# Substitutions in a minibinder against A-type ATP synthase subunit F

A lone glutamate stands out in the largely hydrophobic binding site on A-type ATP synthase subunit F from unclassified Candidatus Bathyarchaeota. A 72-residue minibinder meets this site with three helices. All structures and binding outcomes here are computed, and none has been tested experimentally.

Target sequence, possibly one domain of the protein: MEIALVAEKDTVTCFKLAGLKRVYSVKNAGEAEKLVNELLKESNLGVILIAERFIDQIHGMMDKIAERKYPLIIPIPGMLAPAAVKTDFIVELIRRKTGVEVKL

Starting binder: SSEDYYAYYALQIYEALLRVVDDDGESEEVKEYRRRILKEAFEEFIEAFRENGGSPIVGYIEMGKMLRAFQD

Predicted structure:
Amino acid sequence: MEIALVAEKDTVTCFKLAGLKRVYSVKNAGEAEKLVNELLKESNLGVILIAERFIDQIHGMMDKIAERKYPLIIPIPGMLAPAAVKTDFIVELIRRKTGVEVKL
Amino acid sequence: SSEDYYAYYALQIYEALLRVVDDDGESEEVKEYRRRILKEAFEEFIEAFRENGGSPIVGYIEMGKMLRAFQD
Repeated sequence: MEIALVAEKDTVTCFKLAGLKRVYSVKNAGEAEKLVNELLKESNLGVILIAERFIDQIHGMMDKIAERKYPLIIPIPGMLAPAAVKTDFIVELIRRKTGVEVKL
Repeated sequence: SSEDYYAYYALQIYEALLRVVDDDGESEEVKEYRRRILKEAFEEFIEAFRENGGSPIVGYIEMGKMLRAFQD
């Protein structure tokens, strides 16, 4: 199964530098919605990563997505958005899910 | 702190990739290898974030490395 990323150009550039192959730069939520519609026609996607700012536009498609097990739609963070989750909660969640002890 | 913000999303990506591994048509041997690689990449993300103070650009690059490790 493959992974696709849909995000702004600067975000896409960072993920390209890390070696991610299927990255798509979009300028707005309308472009993101159109692209996700095309990606959903593929049968080999496991995950679509999408910039958090576009997620509301994609929610209108969630009925179509919910009938499938895949792809998983996972939001990725913006550069300037602060965390909504407290440090202690995140540390404990990571420890429970992975066994990795995080010292902050 | 940006450490919390990116760690939360990295965990979501890690969990998603593990679910894909579980449902993949590969052998259990390949699946166990991929689970190990993902766990190592996630641990490296956490270490890099702790060492570098949670830079947003570092966060994106480290998430991308985790995704790249999954494809290998």

Each candidate modifies the incumbent, the best design so far, and its substitutions carry forward only if it becomes the new incumbent. Residues belong to the binder unless marked as the target's.

## 1. I61Y + M63L

The binder carrying I61Y + M63L is computed to bind comparably to the starting design. On helix 3, Y61 reaches target L17 and A18, whereas isoleucine only grazes the surface. L63 preserves methionine's contacts with target F15 and P77.

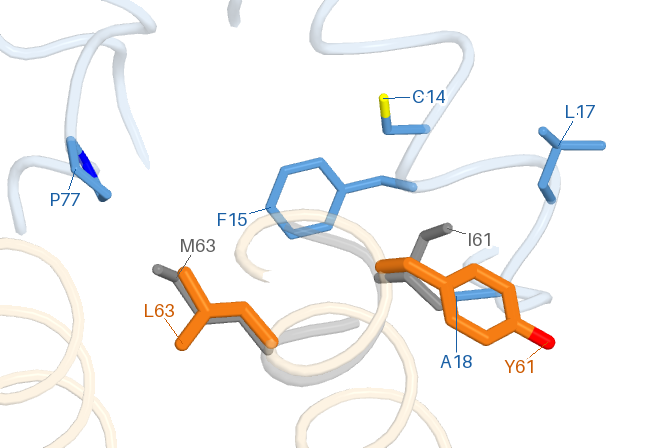
I61Y + M63L near target C14, F15, L17, A18 and P77, with old side chains gray, new ones orange and target residues blue. The close-ups each come from a single predicted structure, whose polar contacts are dashed; a bond that most other predictions lack is treated as absent in the text.

## 2. Q12V + A16S

The Q12V + A16S variant is expected to bind about as well as the incumbent. On helix 1, position 12 stays marginal, while the more polar S16 loosens alanine's contact with target I74. The pose shifts without evident cost.

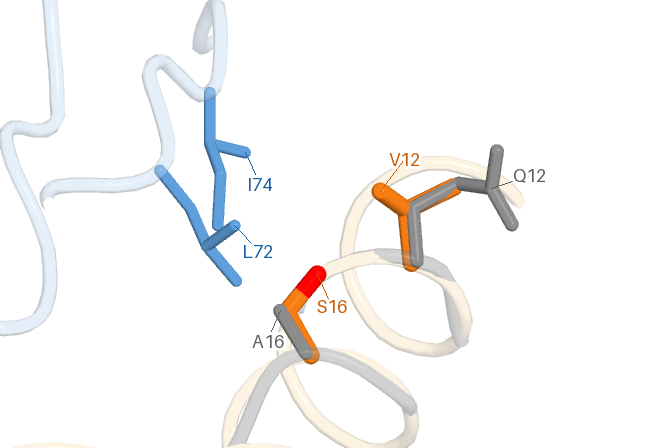
Q12V + A16S beside target L72 and I74, with the old binder superposed.

## 3. E15K + G64D

E15K + G64D greatly weakens predicted binding, and the binder cannot be reliably placed. In the incumbent, E15 rests against target K97 and G64 lies near target F15 and A18. Repulsion between lysines or a carboxylate crowding a nonpolar patch could be responsible.

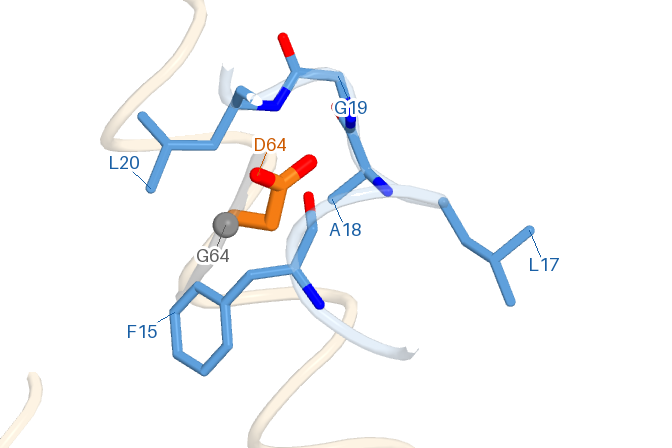
G64D laid onto the earlier pose, near target F15 and A18.

## 4. E15F + I61V

With E15F + I61V, computed binding roughly matches the incumbent's. F15 gives up target K97 and only brushes target T98, while V61 stays peripheral. Glutamate therefore appears dispensable at position 15.

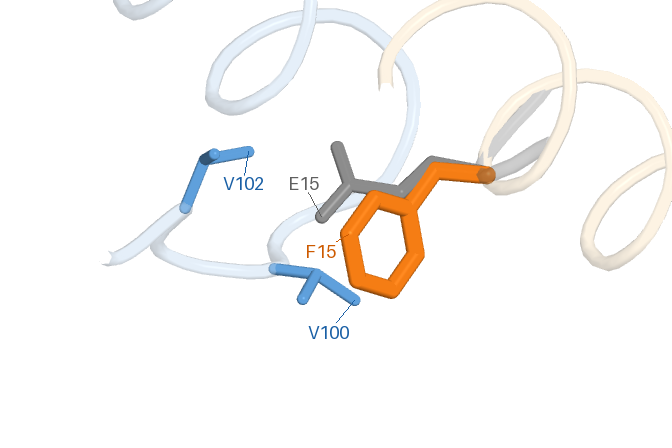
E15F with target V100 and V102.

## 5. Y60Q

The Y60Q variant is expected to bind about as well as the incumbent. Glutamine loses the ring's packing against target C14 and P77 and its hydrogen bond to the target M79 backbone. It keeps the bond to the target P77 backbone and adds one to target T11, which may compensate.

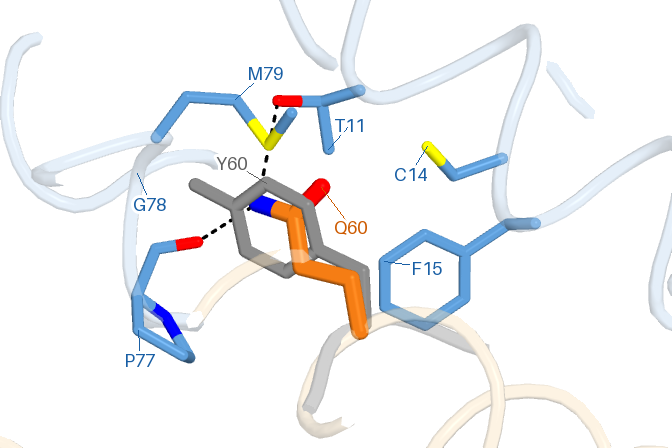
Y60Q among target T11, C14, F15, P77 and M79.

## 6. A16I + L17I

A16I + L17I weakens predicted binding and leaves the pose uncertain. The original residues sit against target strand residues I74 and I3, respectively. Beta-branched isoleucines, bulky near the backbone, may fit poorly here, but neither substitution is isolated.

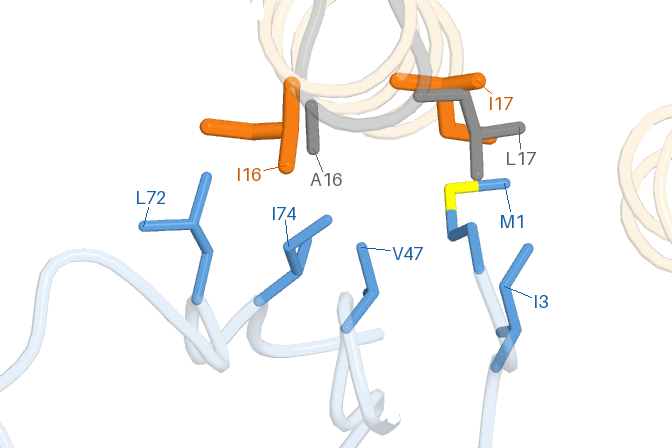
A16I + L17I near target I3, V47, L72 and I74.

## 7. R19Q + E43R

Computationally, R19Q + E43R compares favorably with the incumbent and replaces it. Q19 retains arginine's backbone hydrogen bond to target Y70 and its contact with target L72. On helix 2, R43 lacks glutamate's steady contact with target V100. These contacts do not explain the gain.

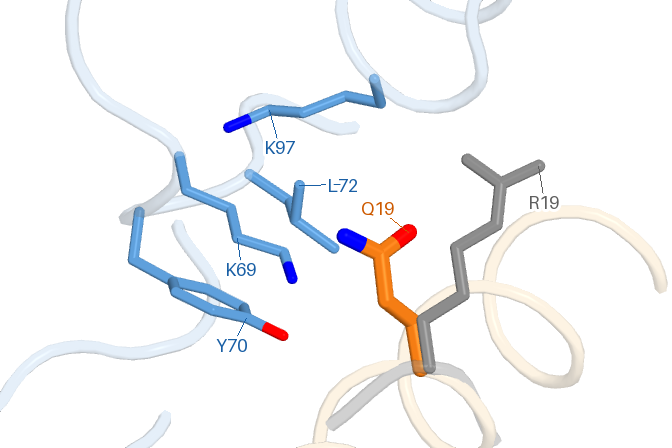
R19Q with target K69, Y70, L72 and K97.

## 8. L17F + L67M

The L17F + L67M variant is predicted to bind less avidly than the incumbent. F17 keeps target I3 and adds target V47, while M67 loses target I3. Both face the same hydrophobic patch, which may accommodate larger or longer side chains poorly.

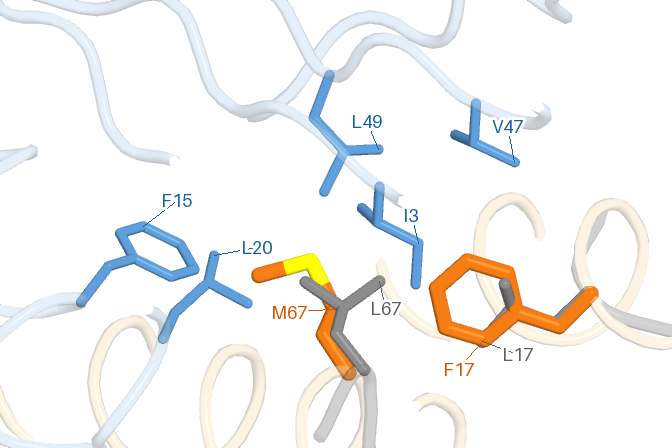
L17F + L67M among target I3, F15, L20, V47 and L49.

## 9. I57A

I57A leaves predicted binding essentially unchanged. Alanine largely withdraws from target C14, but I61, one helical turn away, takes up that contact and may cover the loss.

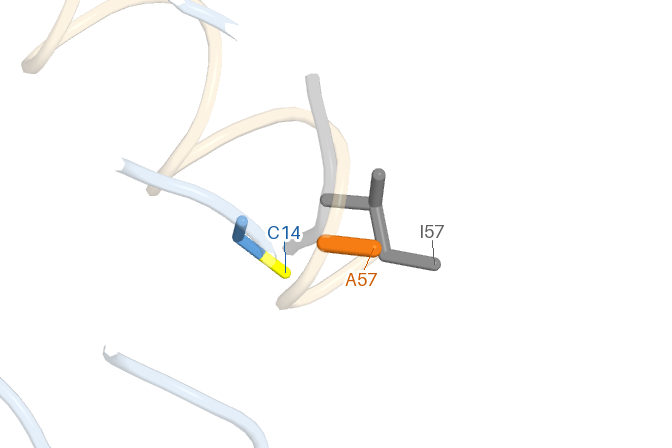
I57A beside target C14.

## 10. L67V

The binder carrying L67V is computed to bind better and becomes the incumbent. Valine keeps target I3 and L20 but relinquishes target F15 and L49, while I61 gains target C14. The shorter hydrophobic side chain may let helix 3 settle more comfortably.

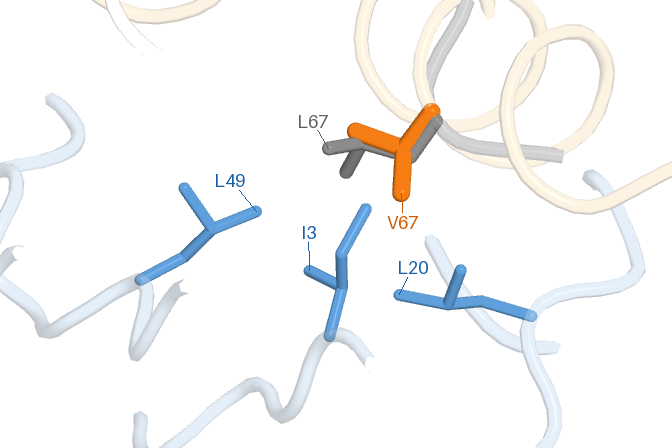
L67V with target I3, L20 and L49.

## 11. D4E + Y9L

The D4E + Y9L variant is expected to bind far less avidly than the incumbent. Leucine lacks the hydroxyl that Y9 offers target E52, and also loses target P75. E4 still hydrogen-bonds to target T87, but no longer to its backbone. Either lost bond could contribute.

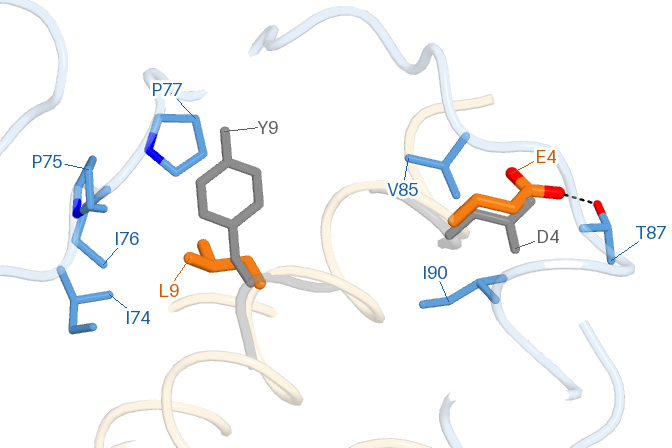
D4E + Y9L near target P75, I76, P77, V85 and T87.

## 12. Y5R + Y6F

Y5R + Y6F strengthens predicted binding, and both substitutions carry forward. R5 replaces a hydrogen bond to target E52 with a salt bridge and bonds to the target G78 backbone. F6 keeps target P77 but loses tyrosine's bonds to the target backbone. Charge pairing is a plausible cause, though it is not isolated.

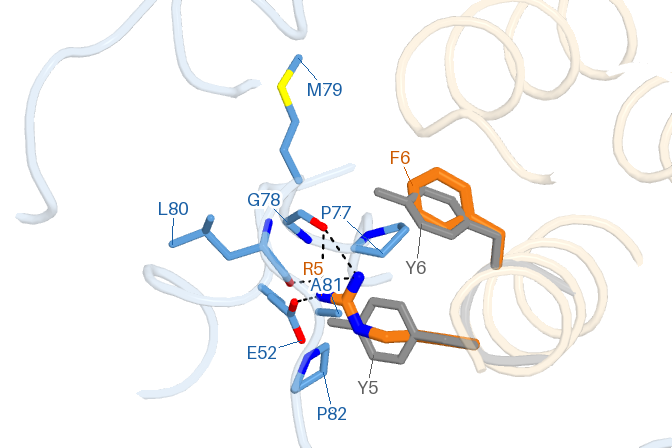
Y5R + Y6F with target E52 and loop residues P77 to P82.

## 13. S1F + F42L

Computationally, S1F + F42L compares very unfavorably with the incumbent. Position 1 remains marginal. On helix 2, F42 lies against target I94, T98 and V100, which leucine scarcely reaches, so lost aromatic packing is the likelier cause.

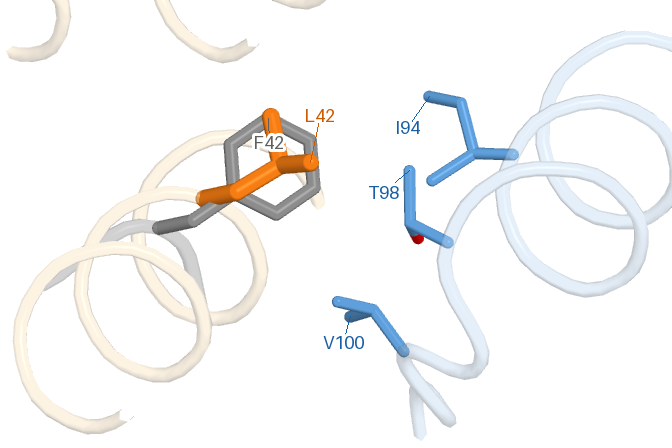
F42L facing target I94, T98 and V100.

## 14. Y60Q

On the updated incumbent, Y60Q is again expected to bind about equally well. Glutamine once more trades a hydrogen bond to the target M79 backbone for one to target T11, suggesting that the ring is replaceable.

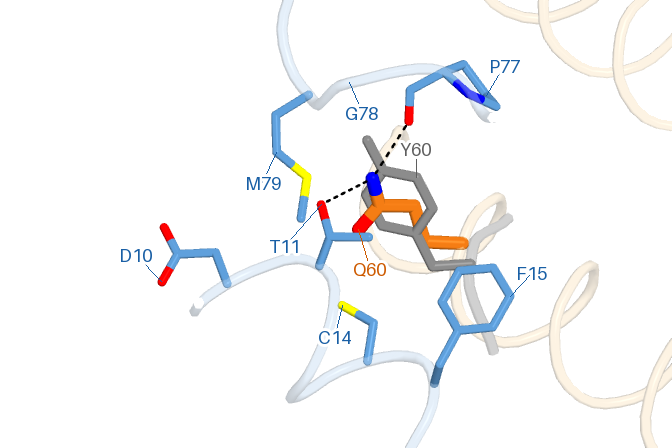
Y60Q near target T11, C14, P77 and M79.

## 15. A16I + R43Y

A16I + R43Y sharply weakens predicted binding. Y43 loses the contact with target V100 that R43 makes in this incumbent. I16 still meets target I74, but I13, L17 and Q19 lose interactions with target L49, I3 and Y70, respectively. Isoleucine may prop helix 1 away, consistent with candidate 6, although A16I is not tested alone.

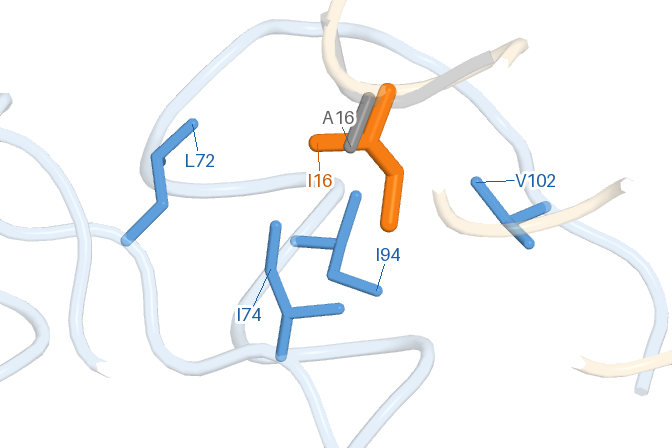
A16I with target L72, I74, I94 and V102.

## 16. R5Y + Y60L

The binder carrying R5Y + Y60L is computed to bind comparably to the incumbent. Y5 exchanges the salt bridge to target E52 for a hydrogen bond. L60 preserves tyrosine's packing without its bonds to the target backbone. Neither those bonds nor the salt bridge appears essential.

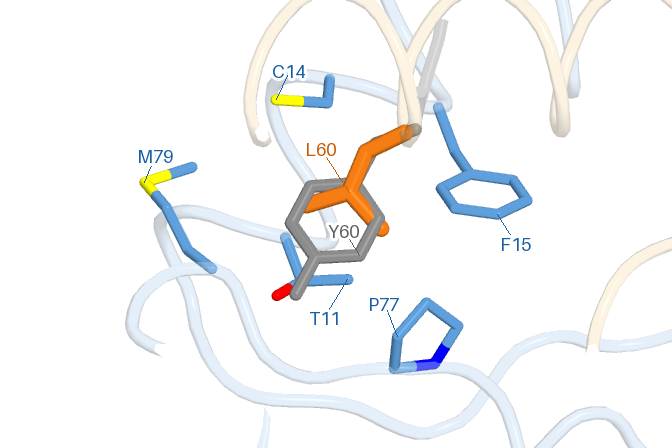
Y60L among target T11, C14, F15, P77 and M79.

## 17. R5L + L11V

The R5L + L11V variant is predicted to bind less avidly than the incumbent. L5 touches target P77 but, unlike arginine or tyrosine, cannot bond to target E52. The shorter V11 meets target K97 instead of the hydrophobic target L93 and I94. Either loss may matter.

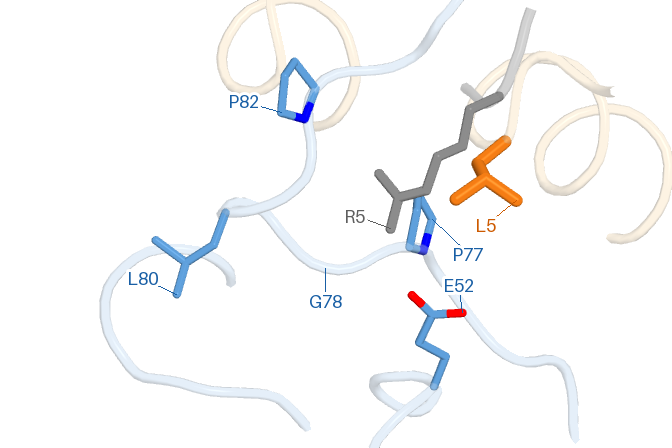
R5L near target E52, P77 and G78.

## 18. A7N + D24E

A7N + D24E strengthens predicted binding and gives a new incumbent. Like alanine, N7 only skims the target helix around I94. Loop residue E24 hydrogen-bonds to the target M1 backbone, whereas aspartate has no stable contact. The extra reach may explain the gain, though N7 could contribute.

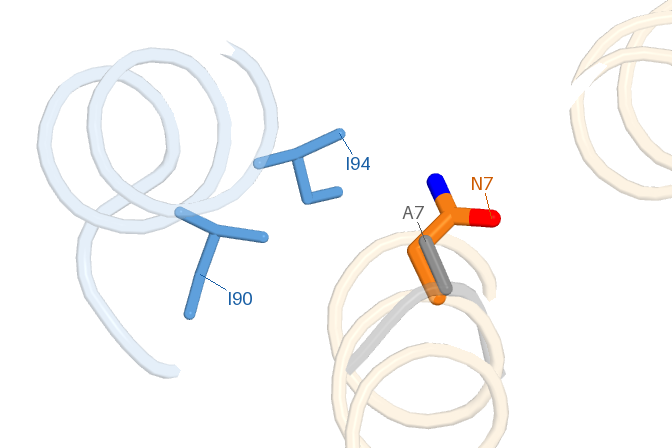
A7N beside target I90 and I94.

## 19. Y60Q + M63I

Computationally, Y60Q + M63I compares unfavorably with the incumbent. Q60 again bonds to target T11, and I63 retains target F15 and P77, so the contacts offer no clear cause. Because Y60Q alone is neutral in earlier backgrounds and L63 is tolerated in candidate 1, beta branching at position 63 is the suspect.

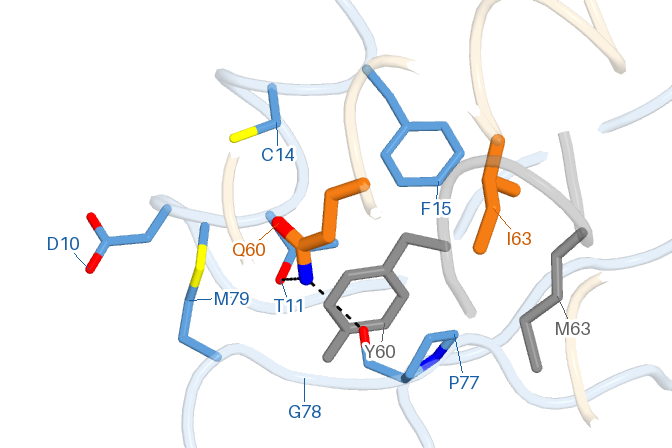
Y60Q + M63I near target T11, F15, P77 and M79.

## Final design and interface preferences

The best design is candidate 18, carrying Y5R + Y6F + A7N + R19Q + D24E + E43R + L67V. It is predicted to bind far better than the starting design, with a confidently modelled interface.

Final sequence: SSEDRFNYYALQIYEALLQVVDDEGESEEVKEYRRRILKEAFREFIEAFRENGGSPIVGYIEMGKMVRAFQD

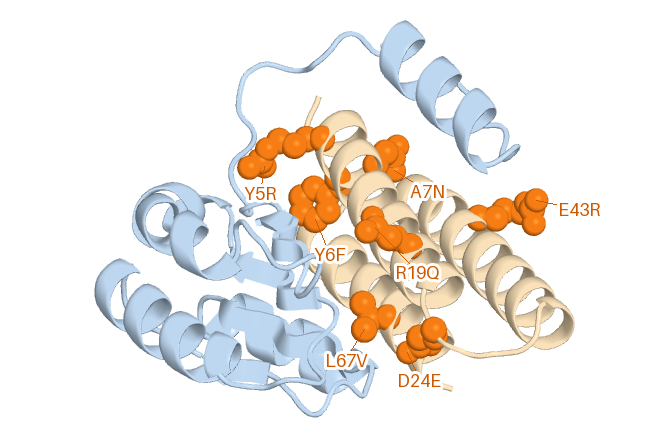
The final complex, with the target pale blue, the binder pale orange and side chains that differ from the start as orange spheres.

The predictions favor a broad hydrophobic interface with polar partners for target E52: arginine or tyrosine at position 5 and tyrosine at 9. They also favor D4 beside target T87, E24 reaching the target M1 backbone, and substantial nonpolar side chains, L11 and F42, against the target helix bearing I94. These preferences are inferred from paired substitutions.

Smaller side chains are favored against the target's strands: alanine or serine at 16, and valine at 67, the only gain traced to a single substitution. Position 60 contacts the target extensively yet accepts tyrosine, glutamine or leucine. The predictions argue against isoleucine at 16 or 63, leucine at 5, 9 or 42, and the pairs L17F + L67M and E15K + G64D.